# Designing a minibinder against a ParB/Sulfiredoxin domain-containing protein

Target, a ParB/Sulfiredoxin domain-containing protein: MTVYFTYSEGEINIVSRKKENHESCKSTSILSTKPTLVAIELLKAHEEVDKIYHEKLKKIIESDRVLKKPVVADINTYIILDGHHRVSVLRSLGCRFVPVVLVDYNSPYIIVESWRNMKIDKETVLSRALNGKMFPPKTTKHMIQINGKLKHISFIQKAVNVPLDALK

Starting binder: QKKKIITPEELEKYKKLADKLYKEGKLSGYDDVEVFISFLKRNFEGADELIRKVYKKVLGHDYDFENN

Predicted complex (target, then binder):
């Protein structure tokens, strides 16, 4: 099965190809990029949080009274791909839920790079999250290939402006 | 909530600060950019072009003023 992403009309479509031919019209799957509310305790970090940026972001989110953009996490493991500081802030505010765009981290069109000019692969990201030996803050850069172009994964984070009270 | 109109001197100051933070790896991802941009938006009018440039430089895609 080959999975790739396309973008049209403000939505990202995940296209899968199957080699098995059946009359089942379910052979093509398009995963919604619409955010899902995820219980915050299910999300797993792979990076430490910078305390200074946490406090600055907390003041912004409190003043906004909404969470503007969803977090991105893996649908299989709930490992955070983008949004560690947002999750940390929401937890400190007593939120029980986080709006999350769930993606399949196994897709070859999701690519991990480094902000720190080091080589990182997905296996290391998964291991760090599962073993609790997180990277320093601002280490991983998750990219997504859309229409043949590589973009930072924040591109799929459509604004949702969810009231903080709705997340408690 | 009074915003001041950003001066050319302030624009240059914050452009240099963004460049410094970027080179130091302190402006490296959506959350970092959001902190920087929110500071500019809350304190100044007239910083939109700087906001657009910083967002694009770090994240590689356009900033949407309508939805941010």
């Amino acid at each position: 099965m080959t999975v790739y992403f396309t973008y049209s009309e403000g939505e990202i479509n995940i296209v899968s190809r199957k080699k098995e031919n059946h009359e089942s019209c379910k052979s093509t799957s398009i995963l919604s990029t619409k955010p899902t509310l995820v219980a915050i305790e299910l999300l797993k970090a792979h990076e430490e949080v910078d305390k200074i940026y946490h406090e600055k972001l907390k003041k912004i989110i409190e003043s906004d009274r909404v969470l503007k953009k969803p977090v991105v996490a893996d649908i299989n493991t709930y490992i955070i791909l983008d949004g560690h500081h947002r999750v940390s802030v929401l937890r400190s505010l007593g939120c029980r839920f986080v709006p999350v765009v769930l993606v399949d981290y196994n897709s070859p069109y999701i690519i991990v790079e480094s902000w720190r000019n080091m080589k990182i692969d997905k296996e290391t990201v998964l291991s760090r999250a599962l073993n609790g030996k997180m990277f320093p803050p601002k280490t991983t850069k998750h990219m997504i290939q859309i229409n043949g172009k590589l973009k930072h994964i924040s591109f799929i984070q459509k604004a949702v402006n969810v009231p903080l009270d709705a997340l408690k | 909530q009074k915003k001041k109109i950003i001066t050319p001197e302030e624009l240059e100051k914050y452009k240099k600060l963004a460049d410094k933070l970027y080179k130091e790896g302190k402006l490296s991802g959506y959350d970092d950019v959001e902190v920087f941009i929110s500071f500019l938006k809350r304190n100044f009018e007239g910083a939109d072009e700087l906001i657009r440039k910083v967002y694009k430089k770090v994240l590689g895609h356009d900033y949407d003023f309508e939805n941010n």

All structures and effects described here are computed predictions, and none is confirmed by experiment.

## Binder helix 2 and its flanking contacts

Problem: What does S28L/Y30E/L59K do to the starting design, our first template?

Solution: The candidate is predicted to bind far more weakly. In the template, binder Ser28 hydrogen-bonds through its backbone to target Trp115, binder Tyr30 rests against target Lys69, Arg86 and Ser154, and binder Leu59 meets target His152. Replacing two packing side chains with charged ones may be costly, but the candidate cannot be placed reliably on the target, so the cause is uncertain.

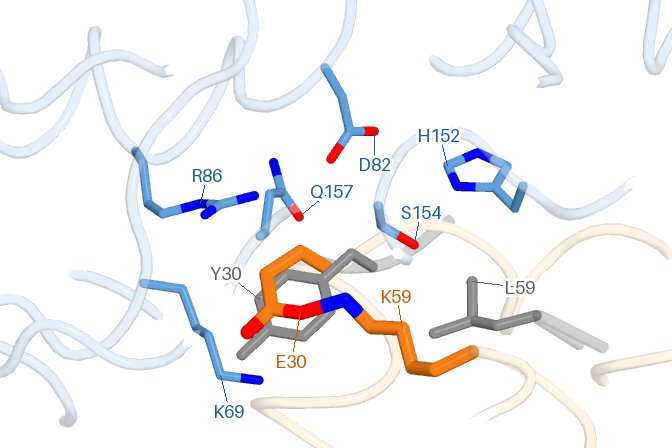
Y30E and L59K near target Lys69, Arg86, His152 and Ser154, with old side chains gray, new ones orange and target residues blue. Throughout, dashed lines are the polar contacts of just the one model drawn; a bond that most other predictions lack is treated as absent in the text.

Problem: How does D31E/D32S/R42H, all in helix 2, compare with the template?

Solution: Computed binding goes down. Binder Glu31 keeps the aspartate's salt bridge to target Arg86 and adds hydrogen bonds. However, binder Ser32 loses the salt bridge to target Lys138, and binder His42 gives up arginine's contacts with target Ile60, Ser63 and Asp64. These losses plausibly outweigh any gain, and the template stays.

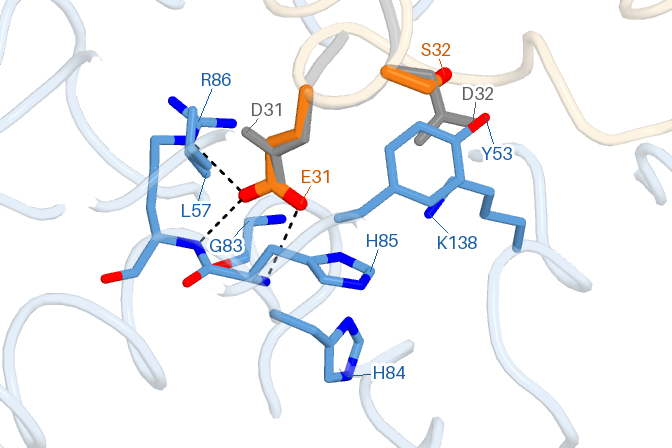
D31E and D32S with target Tyr53, His85, Arg86 and Lys138.

Problem: What follows from R42K/L59F?

Solution: This is a much poorer predicted binder, with no dependable bound structure. Lysine keeps the charge of binder Arg42 but may not reproduce its bonds to target Ser63 and Asp64, while phenylalanine puts a rigid ring beside target His152. This candidate cannot separate the two effects.

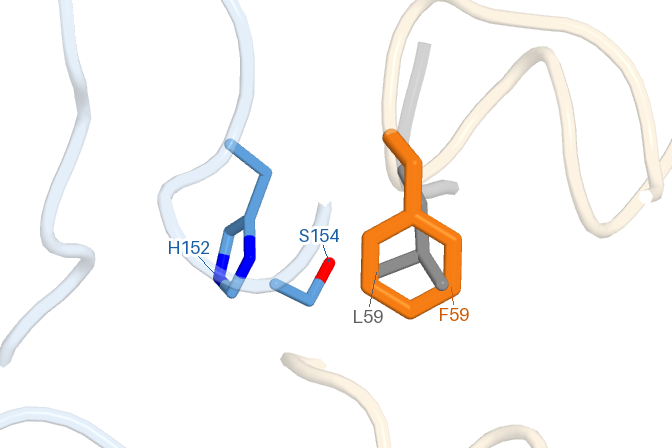
L59F beside target His152 and Ser154.

## The surface around target Tyr53, Arg86 and Ser154

Problem: Does K26M, in the loop before helix 2, alter predicted binding?

Solution: The change is predicted to be neutral and is not kept. Binder Met26 retains the backbone hydrogen bond to target Tyr53 and adds packing against target Tyr53 and Lys138, without evident benefit.

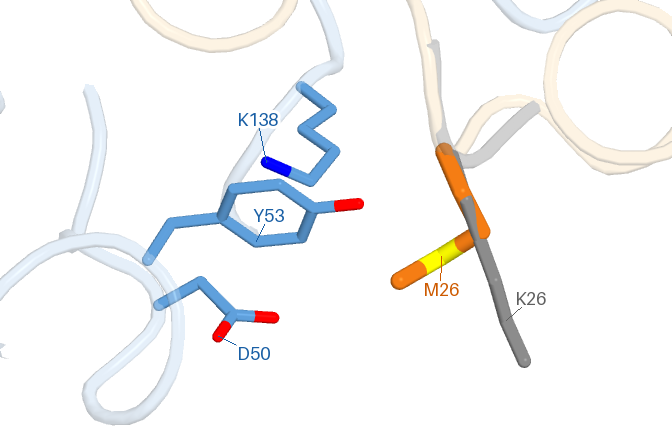
K26M with target Asp50, Tyr53 and Lys138.

Problem: How does E34W/R42V/H61Y fare?

Solution: Computed binding stays about level, so the template stands. Binder Trp34 trades a salt bridge to target Lys68 for packing that includes target Leu57, Ile60 and Ile61. Binder Val42 loses arginine's contacts, while binder Tyr61 preserves histidine's hydrogen bonds to target Ser154 and the Phe155 backbone. New hydrophobic contact may offset the lost salt bridges.

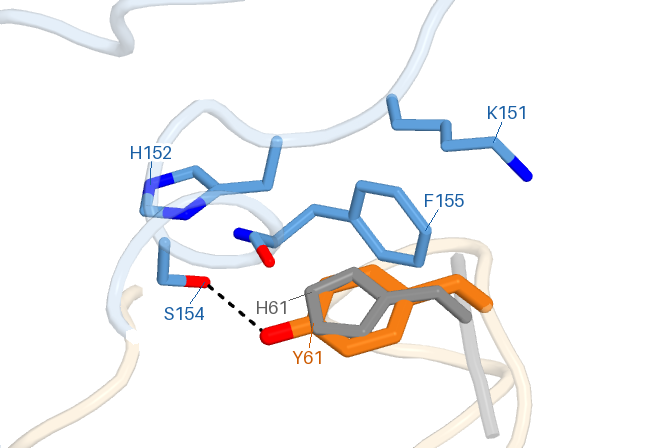
H61Y with target Lys151, His152, Ser154 and Phe155.

Problem: What is the effect of D31H/V58T/L59Y?

Solution: It is predicted to weaken binding greatly, leaving the binder's placement uncertain. Histidine removes the negative charge that pairs binder Asp31 with target Arg86. The other changes alter binder Val58 and Leu59, which lie against target Trp115 and His152 respectively. Any of the three could contribute.

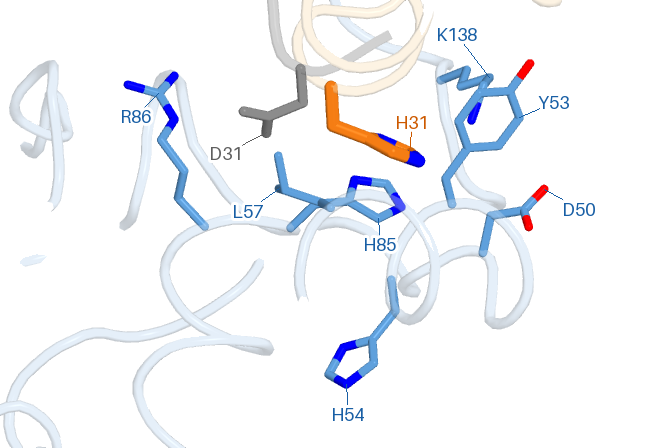
D31H, laid onto the template's pose, near target Tyr53, Leu57, His85 and Arg86.

Problem: What happens with Y30W/G60S?

Solution: The candidate is predicted to bind more tightly and becomes the template. Binder Trp30 presents a larger ring to the same target residues as tyrosine: Lys69, Arg86 and Ser154. Binder Ser60, in the loop after helix 3, hydrogen-bonds to the backbone of target His152, where glycine has no lasting contact. Either change could explain the gain, which comes despite binder Arg42 losing its hydrogen bond to target Ser63.

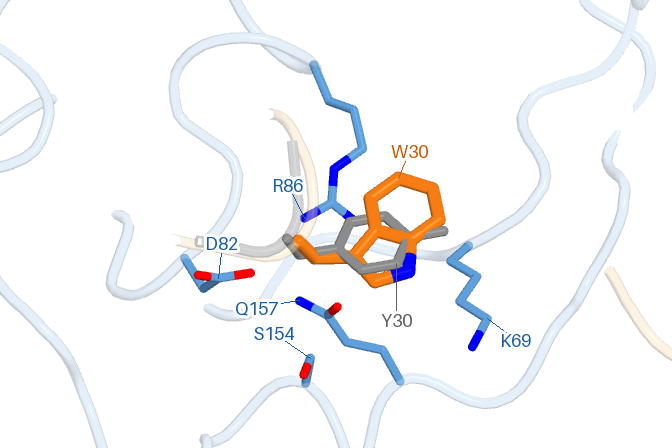
Y30W with target Lys69, Arg86 and Ser154.

Problem: What does lengthening an acidic side chain with D32E do?

Solution: Predicted binding is essentially unchanged, and aspartate stays. Binder Glu32 still lies against target Tyr53 and Lys138 but loses the salt bridge to the latter. Binder Val58 also leaves target Trp115. A new hydrogen bond from binder Asp31 to the backbone of target Arg86 may compensate.

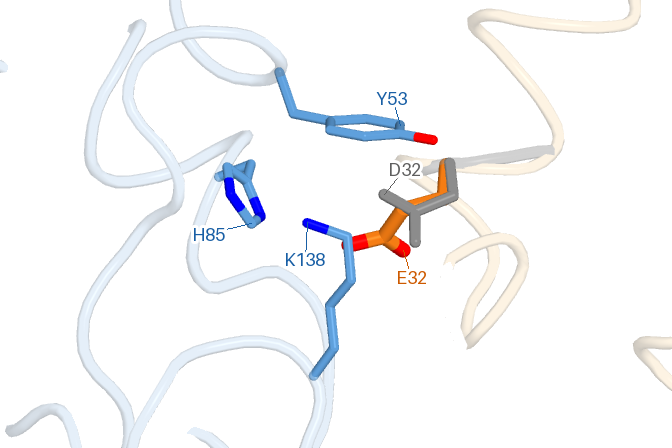
D32E with target Tyr53, His85 and Lys138.

Problem: How does L21Q/K26L/S38T compare with the template?

Solution: It is a better predicted binder, and all three changes carry forward. Binder Gln21, in helix 1, now grazes target Tyr53. Binder Leu26 exchanges a backbone hydrogen bond to that tyrosine for packing against target Lys138. Binder Thr38 meets target Ile60 as serine does, and binder Arg42 regains its bond to target Ser63. Removing a positive charge near target Lys138 seems sensible, but K26M does that too and is neutral, so no single change earns the credit.

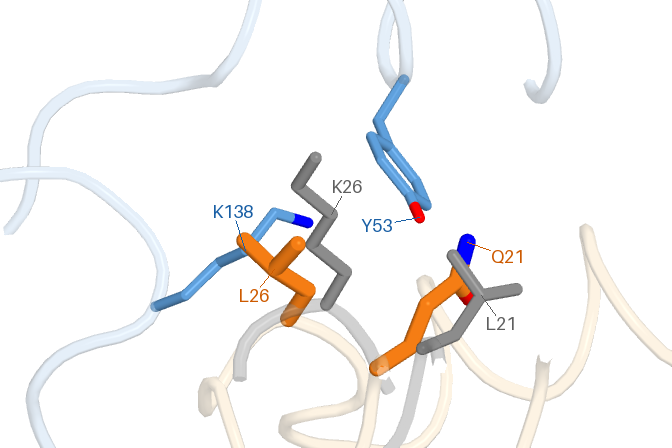
K26L and L21Q with target Tyr53 and Lys138.

## The patch around target Trp115 and Lys138

Problem: What comes of S28G/Y55Q/N68A?

Solution: Computed binding falls sharply, and no trustworthy complex emerges. In the template, binder Ser28 sits against target Trp115 and Lys138, while target Lys69 has a hydrogen bond with binder Asn68 and faint contact with binder Tyr55. Glycine may loosen the loop, and alanine has no polar side chain, but the effects are not separable.

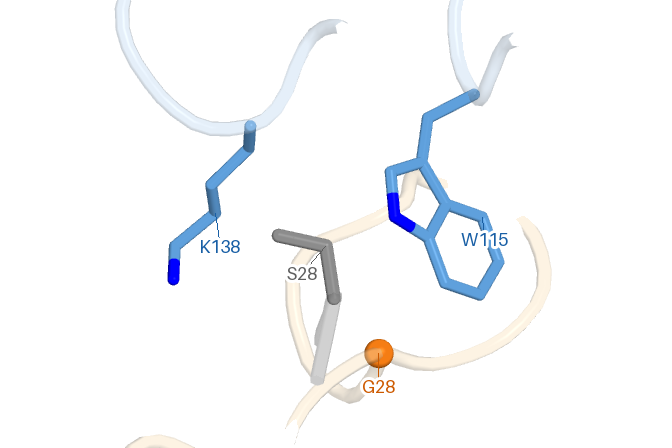
S28G beside target Trp115 and Lys138.

Problem: What does removing a helix 1 hydroxyl with Y22F do?

Solution: The change is predicted to be neutral and is not adopted. Binder Tyr22 only brushes target Trp115 and Lys141, and phenylalanine keeps the first of these contacts. Although binder Leu26 also loses its packing against target Lys138, the hydroxyl appears to matter little.

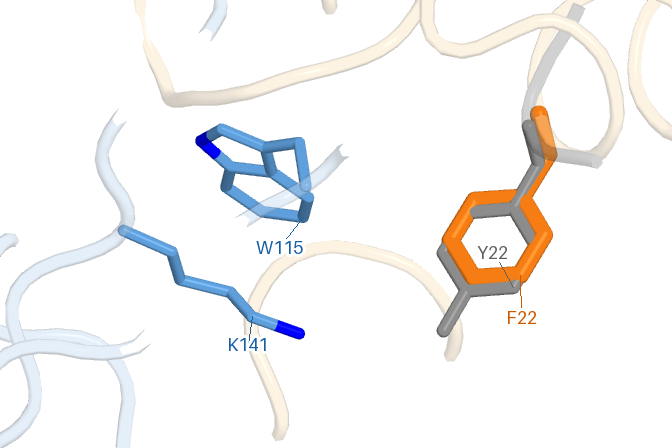
Y22F with target Trp115 and Lys141.

Problem: How does the template respond to S28D/D31N?

Solution: The pair is predicted to be strongly deleterious. Binder Asp28 loses serine's contacts with target Trp115 and Lys138. Binder Asn31 only skims target His85 and Lys138, lacking aspartate's salt bridge to target Arg86 and hydrogen bond to the His85 backbone. Binder Asp32 and Glu34 lose their salt bridges too. This fits an anchoring role for the charge of binder Asp31, though S28D may share responsibility.

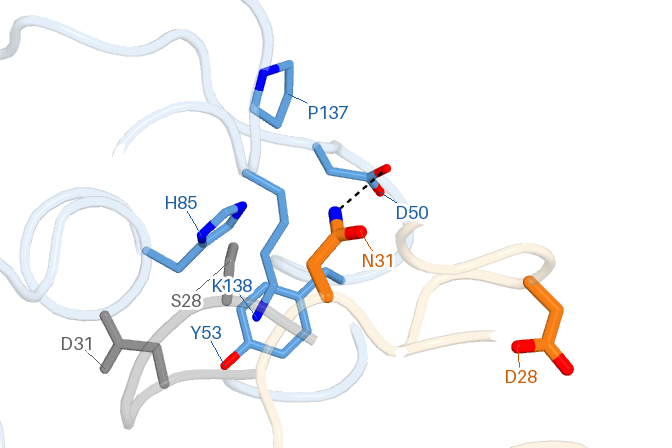
D31N and S28D, with the old binder laid onto the new pose, near target Tyr53, His85 and Lys138.

Problem: What does S28T do alone?

Solution: It is predicted to strengthen binding and joins the template. Binder Thr28 touches target Trp115 and Lys138, as serine does. Nearby, binder Tyr22 now settles against target Trp115, and the backbone of binder Leu26 hydrogen-bonds to target Lys138. Threonine's branched side chain may steady the loop and position these neighbours.

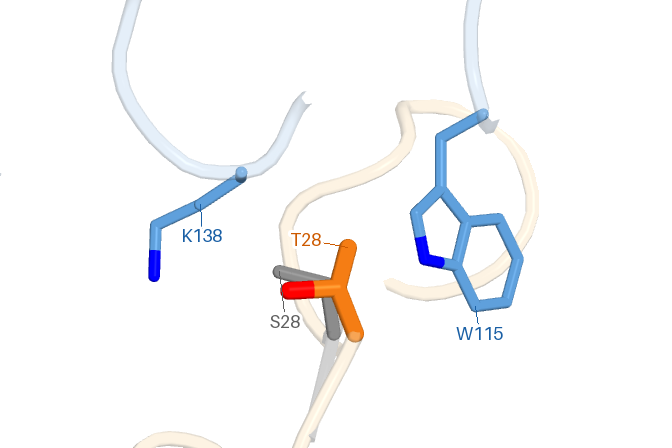
S28T with target Trp115 and Lys138.

## Binder helix 3 and the following loop

Problem: How does L59F fare by itself?

Solution: The candidate is predicted to bind much more weakly. Binder Phe59 still contacts target His152 but loses leucine's backbone-to-backbone hydrogen bond with it. Binder Leu26 and Thr28 also part from target Lys138, suggesting that the ring shifts how the binder sits. L59F could therefore account for the R42K/L59F result, although the templates differ.

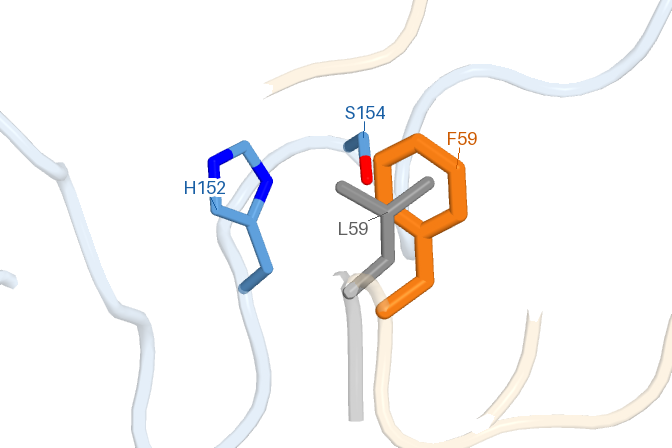
L59F with target His152 and Ser154.

Problem: What happens when S60G restores the starting residue?

Solution: Computed binding goes down, so serine stays. Binder Gly60 loses the hydrogen bond to the backbone of target His152 and only grazes target Lys151. Binder Tyr22, Leu26 and Trp30 lose contacts as well. This supports a contribution from serine in Y30W/G60S, while tryptophan's share remains unknown.

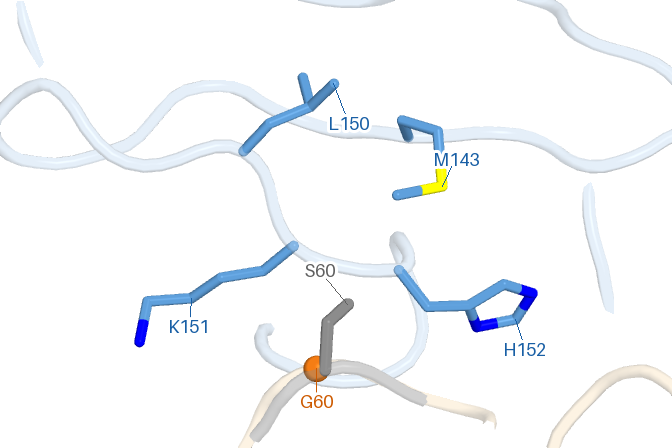
S60G with target Met143, Leu150, Lys151 and His152.

Problem: What is the effect of Y55H?

Solution: It gives a far poorer predicted binder, with no reliable bound arrangement. Binder Tyr55 makes only glancing contact with target Lys69, so its contacts do not explain the loss. It may instead support the binder's own fold.

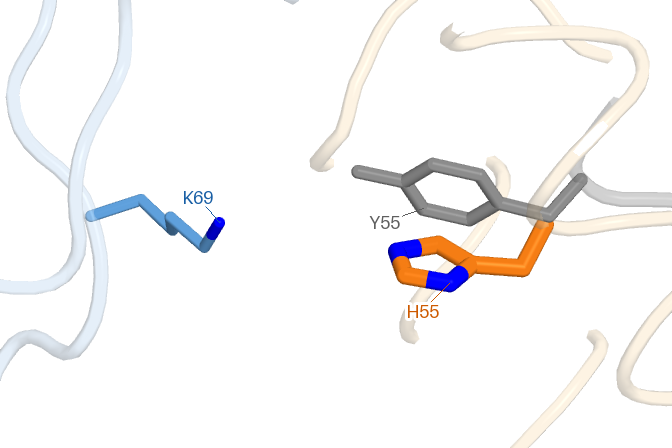
Y55H beside target Lys69.

## The whole interface

The best design carries L21Q/K26L/S28T/Y30W/S38T/G60S and is predicted to bind far more tightly than the start.

Final binder: QKKKIITPEELEKYKKLADKQYKEGLLTGWDDVEVFITFLKRNFEGADELIRKVYKKVLSHDYDFENN

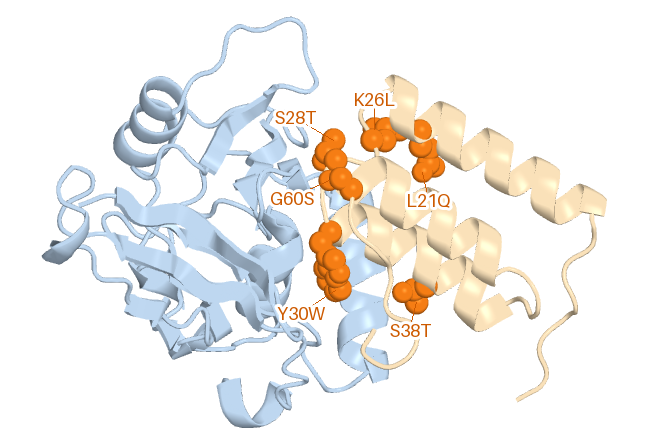
The final complex, with the target pale blue, the binder pale orange and side chains that differ from the start as orange spheres.

In helix 2, the predictions favor an acidic binder residue 31, with aspartate pairing with target Arg86 and hydrogen-bonding to the backbone of target His85 and Arg86. Beside it, an aromatic binder residue 30 covers target Lys69, Arg86 and Ser154, while the compact binder Val35 and Thr38 meet the surface around target Ile60. Binder Asp32, Glu34 and Arg42 form salt bridges with target Lys138, Lys68 and Asp64 respectively, though each bridge is absent from some neutral candidate.

On the flanks, the predictions favor threonine at binder position 28, working with binder Tyr22 and Leu26 against target Trp115 and Lys138. They also favor binder Leu59 and Ser60, which bond to the backbone of target His152. A hydrogen-bonding ring at binder position 61 suits target Ser154 and Phe155.

The predictions argue directly against phenylalanine at binder position 59, glycine at 60 and histidine at 55. Removing the charge at binder position 31, or placing leucine, glycine or aspartate at 28, also looks risky, although that evidence comes only from combined changes.